An arginine stands at one end of a largely hydrophobic patch formed by two helices of the target, a type I restriction modification DNA specificity domain-containing protein from Bacteroidales. The binder is a three-helix miniprotein of 68 residues. All structures and binding changes here come from a computational model that assesses predicted interfaces, and none is measured.

Target sequence: MDAISGLIFNSMKNEKTILLGNVACISNGSGDVQDSDSIKRDGWYPFFDRSEEQKWFPTYSFNREAIIYAGEGQNFFPRYYKGKFALHQRCYAITDFCECLLPKYCLYFMNTLNSYFIRNAVGSTVPSLRMDMFQKAKIKIPTIERQQEIVSTLDALSLKCENEEIVRALYNTQKSYLLQQLFI

Starting binder: GESERRAAKRELRKGVNKMLREEKDGTYDSERTEREFKDLLQYLADRTSYTEDELLDLLMEVIREVAA

Folding the sequences together gives this model.
């Protein structure tokens, strides 16, 4: 999956690069883990912190289509969310995309930037991202029509890969159950 | 022409299928694959009437066919 997306974006050698900060808004959150809970309560909103665990928050600070990054870690991959959410004060949200930039295209493009973030992250024990790494990240912005074609192509491949993983996981689970049944 | 298009897509399909196989079996190397595919695209650009944009169109066609 990642290899194929890299091929598409690398084949666009003649496309101009633009700084991400010039075509989207990047901001930190304001939420604290102490105010969150792993159990969703009525009227609570998704809370994105530095972990992959889904948590919940009594208030929201964003009501946007967003690409979300943890501010630290060994690898840096984006999450996507559209709606009302809260965000940890050390996480990053990319929002308010200009009309020239589709959020889903940006998501797929940024999914290829892990090496860029790793190379630029600060600190040896727990690498951390800074605001300027997002502001100065370079993104290729073809026409909207081209972005739509790329998103559609990668959506189809992502769905196929996801389905194959689900089927393989189900097969492995069924196989383990059958082996357990043979040892009464 | 159609013959030129078919030949270009055939070469692109070989590259895509090889890469997908290598991802599944753990033999994928990003630097080697990027270099090989860049060379393939240059070869096709030199031997066909296709522009870089048209070759990208053909590549996306191939990817969609593989994903179907």
């Amino acid at each position: 999956m990642d290899a194929i997306s890299g091929l598409i974006f690398n084949s666009m050698k003649n496309e101009k690069t633009i700084l991400l900060g010039n075509v989207a808004c990047i901001s930190n959150g304001s939420g604290d883990v102490q105010d969150s809970d792993s159990i969703k309560r009525d009227g609570w909103y998704p809370f994105f912190d530095r972990s992959e665990e889904q948590k919940w928050f009594p208030t929201y600070s964003f009501n946007r289509e967003a690409i979300i990054y943890a501010g630290e870690g060994q690898n840096f991959f984006p999450r996507y969310y559209k709606g009302k959410f809260a965000l940890h004060q050390r996480c990053y949200a990319i929002t308010d995309f200009c009309e020239c930039l589709l959020p889903k295209y940006c998501l797929y493009f940024m999914n290829t930037l892990n090496s860029y973030f790793i190379r630029n992250a600060v600190g040896s024990t727990v690498p951390s991202l800074r605001m300027d790494m997002f502001q100065k990240a370079k993104i290729k912005i073809p026409t909207i029509e081209r972005q739509q074609e790329i998103v559609s192509t990668l959506d189809a491949l992502s769905l196929k890969c996801e389905n194959e993983e689900i089927v393989r996981a189900l097969y492995n689970t069924q196989k383990s159950y059958l082996l357990q049944q043979l040892f009464i | 022409g159609e013959s030129e298009r078919r030949a270009a897509k055939r070469e692109l399909r070989k590259g895509v299928n090889k890469m997908l196989r290598e991802e599944k079996d753990g033999t994928y190397d990003s630097e080697r694959t990027e270099r090989e595919f860049k060379d393939l695209l240059q070869y096709l650009a030199d031997r066909t009437s296709y522009t870089e944009d048209e070759l990208l169109d053909l590549l996306m066609e191939v990817i969609r066919e593989v994903a179907a």

That arginine, R146, begins in a salt bridge with binder D57. Each variant is made from the parent sequence, meaning the best design so far, and compared with it.

The first variant changes L to F at position 59 and I to M at position 63, both in binder helix 3. L59 only grazes target I8, while I63 rests against target I4, I8, T153 and L157. Predicted affinity falls sharply, and the parent sequence stays. No reliable binding mode emerges. The ring may crowd the interface, or flexible methionine may fit worse than branched isoleucine.

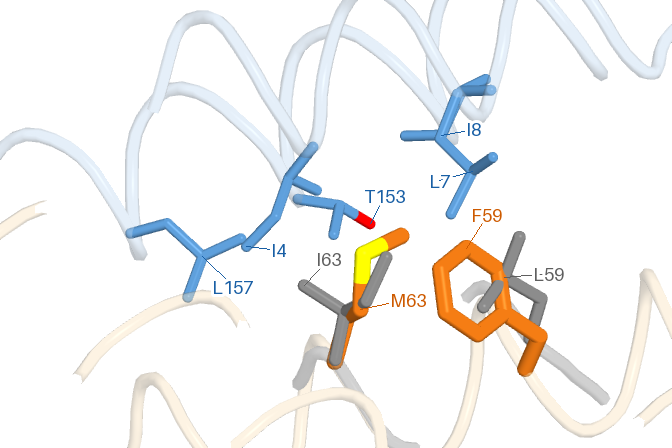
I to M at position 63 and L to F at position 59, with old side chains gray, new ones orange, and target I4, L7, I8, T153 and L157 blue. Throughout, dashed lines are the polar contacts of just the one model drawn; only those that persist from model to model count as bonds in the text.

Next come E to R at position 34, in helix 2, and A to L at position 67, near the end of helix 3. E34 brushes target N10, and A67 lies against target A156 and L157. The pair is predicted to stabilize the complex greatly and enters the parent sequence. The binder shifts: R34 meets target A3 and G6, L67 adds target K160, and binder Y28, S30 and T33 gain contacts with target A3 as helix 1 loses some packing. Either mutation could drive the gain.

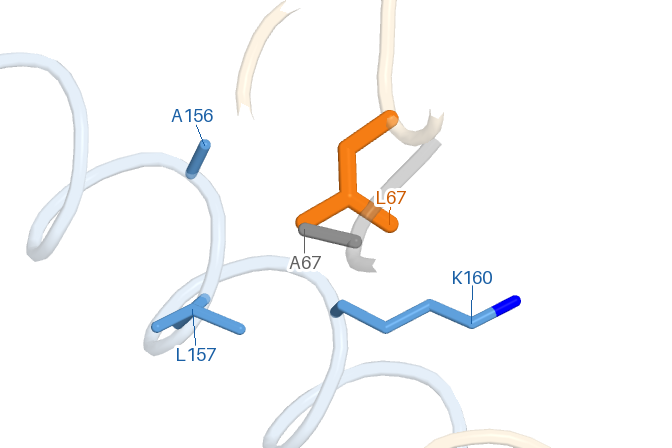
A to L at position 67, with target A156, L157 and K160.

Two helix 3 mutations follow, M to S at position 60 and I to M at position 63. M60 covers target I8, I150 and T153, and I63 covers target I4, T153 and L157. A large fall in predicted affinity leaves the parent sequence in place. The model cannot place this binder with confidence. Serine probably leaves hydrophobic surface uncovered, though M63, present in both steep losses so far, is also suspect.

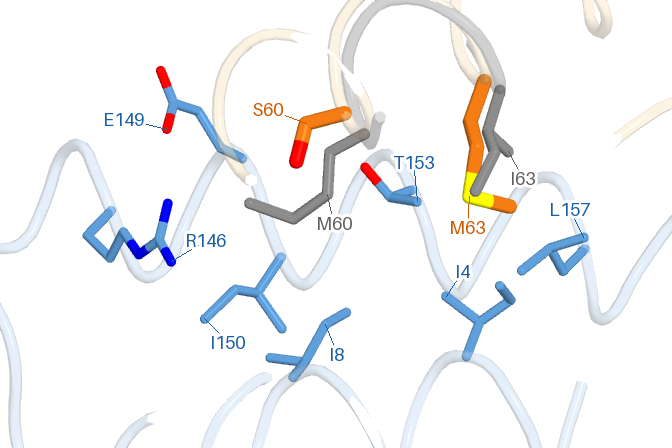
I to M at position 63 and M to S at position 60, overlaid on the earlier pose, with target residues including I4, I8, I150, T153 and L157.

Another variant makes E to I at position 23, in helix 1, and R to E at position 34. E23 hydrogen-bonds to the backbone of target M1 and, through its own backbone, to target R168, while R34 lies on target A3 and G6. Predicted affinity rises, and both mutations are kept. I23 retains the R168 bond and touches target C161, and binder K24 engages target E164 and R168. The restored E34 keeps the arginine's contacts, adds target L7 and hydrogen-bonds to target N10. Better packing at either position may explain the rise.

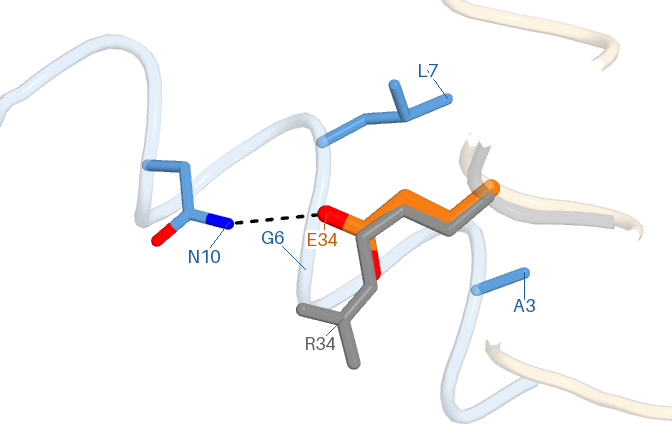
R to E at position 34, with target A3, G6, L7 and N10.

Aromatic rings enter with L to F at position 59 and L to F at position 67. L59 skims target I4 and L7, and L67 sits on target A156, L157 and K160. This is predicted to destabilize the complex severely, so neither is retained. There is no dependable structure to inspect. Both variants carrying F59 fare badly, hinting at limited room there, but that mutation is never tested alone.

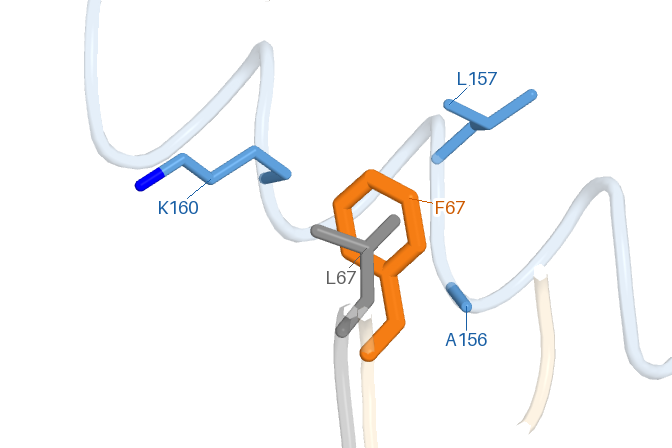
L to F at position 67, overlaid on the earlier pose, with target A156, L157 and K160.

The next pair is M to A at position 19, in helix 1, and R to K at position 64, in helix 3. M19 touches target I4, while R64 lies along target S152 and T153 and hydrogen-bonds to T153. Predicted affinity falls steeply, and the variant is dropped. A19 has no consistent target contact, K64 keeps its packing but bonds to S152 instead, and binder I23 leaves target C161. Lost hydrophobic cover or the relocated hydrogen bond could be responsible.

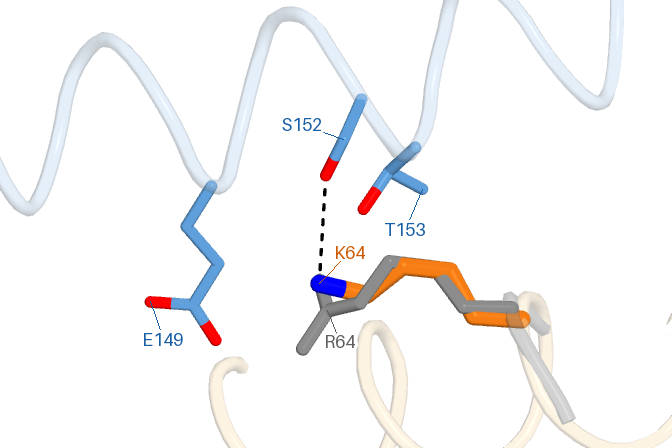
R to K at position 64, with target E149, S152 and T153.

Now consider L to Y at position 20, in helix 1, and K to N at position 38, in helix 2. L20 scarcely reaches target L157 and K160, and K38 just grazes target L7. The complex is predicted to be strongly destabilized, and the parent sequence stands. The binder's placement is uncertain, and such light contacts do not explain the loss. Asparagine's poor helix propensity is one possibility.

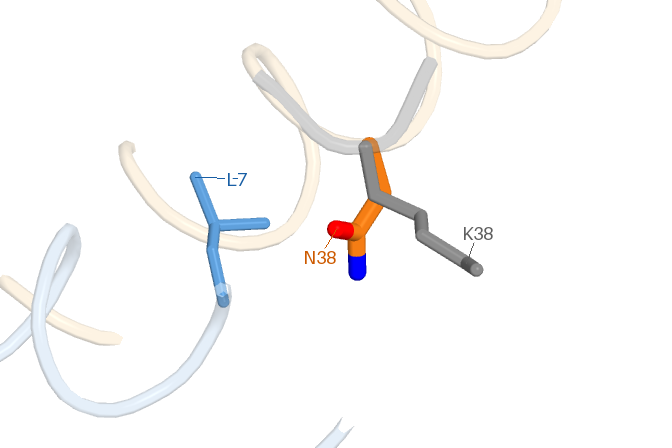
K to N at position 38, overlaid on the earlier pose, with target L7.

A further variant combines E to V at position 34 with L to R at position 56, in helix 3. E34 contacts target A3, G6, L7 and N10, and L56 leans on target L7 and I8. Predicted affinity falls far below that of the parent sequence, which is kept. No trustworthy pose results. Arginine plausibly forces a charge against hydrophobic side chains, and valine's side chain cannot hydrogen-bond to N10.

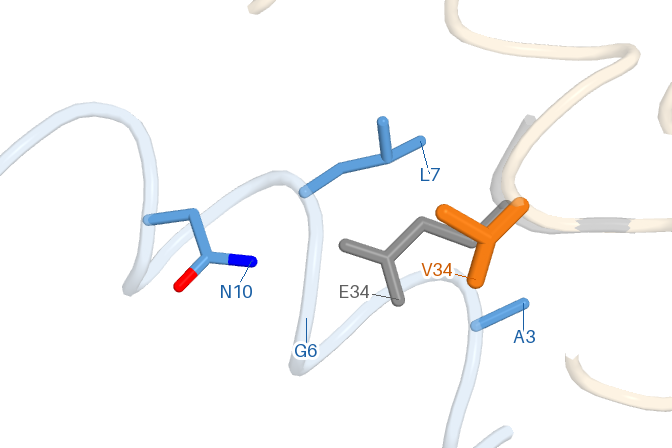
E to V at position 34, overlaid on the earlier pose, with target A3, G6, L7 and N10.

Then come S to N at position 30, in helix 2, and D to L at position 57. S30 lightly touches target D2 and A3, and D57 forms the salt bridge with target R146. Predicted affinity is about unchanged, and neither mutation is adopted. N30 rests against D2 and L57 against R146. The salt bridge may be worth little, as exposed ones often are, or new packing may offset its loss.

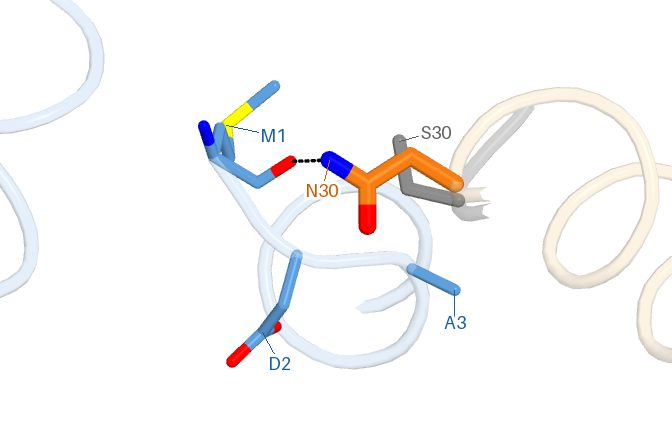
S to N at position 30, with target M1, D2 and A3.

D to S at position 57 is next paired with L to Q at position 67. These replace the salt bridge to target R146 and the leucine covering target A156, L157 and K160. The predicted stability of the complex hardly moves, so the parent sequence remains. S57 hydrogen-bonds to R146, and Q67 only brushes K160. Binder L20 gains packing against target K160 and E164, which may compensate.

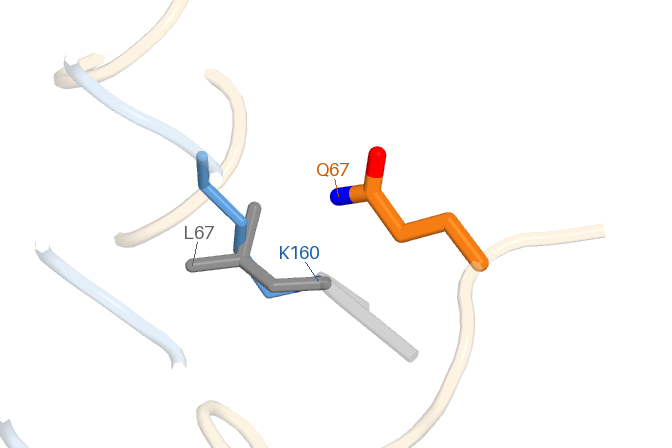
L to Q at position 67, with the old binder overlaid on the new pose beside target K160.

Another combination is E to R at position 34 with D to S at position 57. E34 lies over target A3, G6 and L7 and bonds to target N10, while D57 pairs with target R146. Predicted affinity holds roughly level, and the variant is set aside. R34 keeps the packing without the hydrogen bond, S57 bonds to target E149, and binder D53 takes over the salt bridge. Gains and losses appear to cancel.

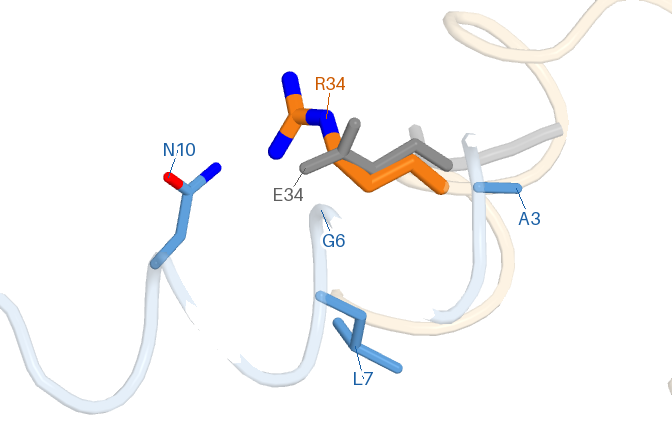
E to R at position 34, with target A3, G6, L7 and N10.

The following variant joins M to Y at position 19 to D to S at position 57. M19 rests on target I4, and D57 is paired with target R146. Together they are predicted to stabilize the complex, giving a new parent sequence. Y19 spans target I4 and L157 and hydrogen-bonds to target D2, as binder Y28 now does too, while S57 bonds to target E149. Tyrosine suits a spot where hydrophobic surface meets a carboxylate. It is the likelier contributor, since earlier S57 variants are neutral, but no variant isolates it.

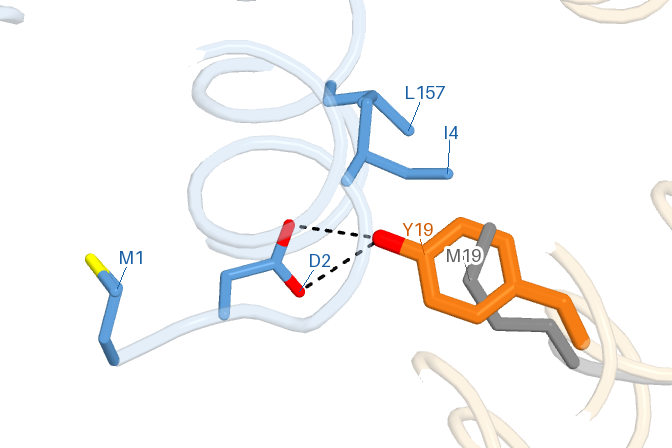
M to Y at position 19, with target M1, D2, I4 and L157.

Next are Y to K at position 28, in a binder loop, and M to F at position 60. Y28 lies on target A3 and hydrogen-bonds to its backbone and to target D2. M60 nestles among target I8, R146, E149, I150 and T153. Predicted affinity falls, and both are discarded. F60 keeps the same neighbors, but K28 merely grazes target C161, and binder Y19, L56 and R64 each lose some packing. The missing tyrosine bonds are a plausible cause, though the rigid F60 ring may also disturb the fit.

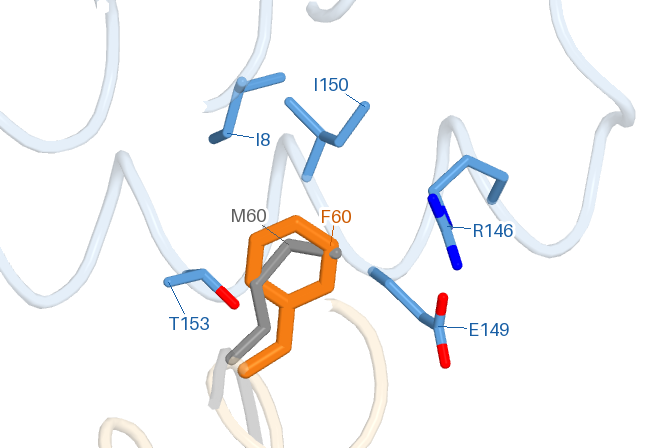
M to F at position 60, with target I8, R146, E149, I150 and T153.

M to R at position 60 comes with R to Q at position 64. M60 fills that same pocket, and R64 lies along target S152 and T153, bonding to the latter. The result is a large predicted destabilization, and the parent sequence is retained. R60 forms a salt bridge with target E149 but approaches the positive target R146 and abandons target I8 and I150. Q64 hydrogen-bonds to both S152 and T153. The new polar contacts probably cannot repay the repulsion and lost hydrophobic burial.

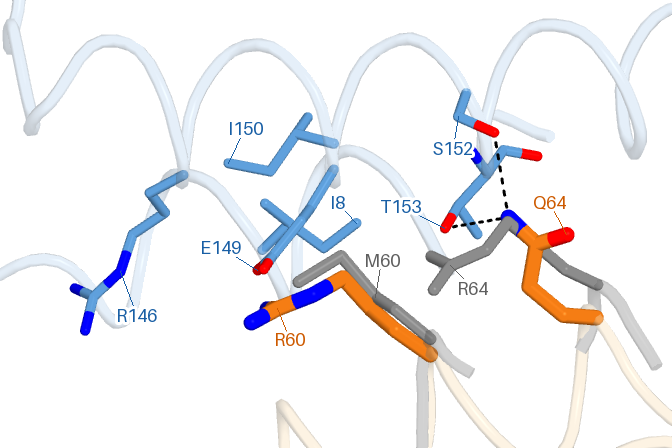
M to R at position 60 and R to Q at position 64, with target I8, R146, E149, I150, S152 and T153.

Another variant makes I to M at position 23 and L to A at position 67. The backbone of I23 bonds to target R168, and L67 covers target A156, L157 and K160. Little changes in predicted affinity, so the parent sequence stays. M23 just reaches target C161, A67 still touches A156 and K160, and binder L20 picks up K160, perhaps making up for the smaller side chain.

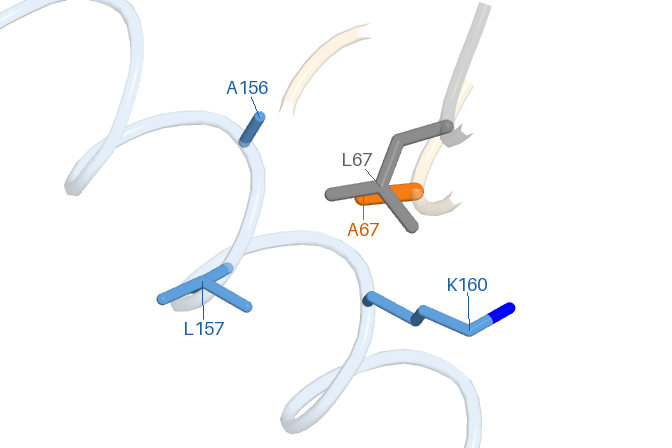
L to A at position 67, with target A156, L157 and K160.

The best design overall carries Y19, I23, S57 and L67. Its interface is modeled with confidence, and its predicted affinity is far above that of the starting binder.

Final binder: GESERRAAKRELRKGVNKYLREIKDGTYDSERTEREFKDLLQYLADRTSYTEDELLSLLMEVIREVLA

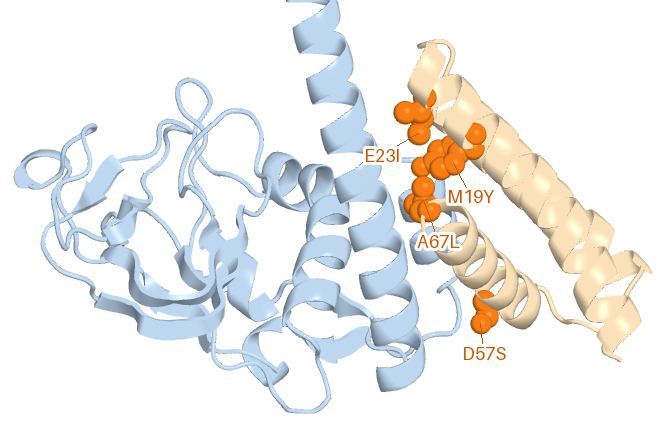
The whole final complex, with the target pale blue, the binder pale orange and side chains that differ from the start as orange spheres.

The predictions favor a hydrophobic center, with binder F37, L41, L56, M60 and I63 covering target I4, L7, I8, I150, T153 and L157. Around it they favor side chains that both pack and hydrogen-bond: tyrosines at binder positions 19 and 28 for target D2, glutamate at 34 for target N10, and arginine at 64 for target T153. The rim seems more permissive, accepting isoleucine or methionine at 23, arginine as an alternative at 34, aspartate, serine or leucine at 57, and leucine, alanine or glutamine at 67.

Because the mutations come in pairs, the cautions about single positions are inferences. The predictions disfavor variants with charged or small polar residues in the center, at 56 or 60, and those with phenylalanine at 59 or methionine at 63. They also argue against trimming position 19 to alanine, giving up the tyrosine at 28, or assuming that lightly touching positions such as 20 and 38 are free to change.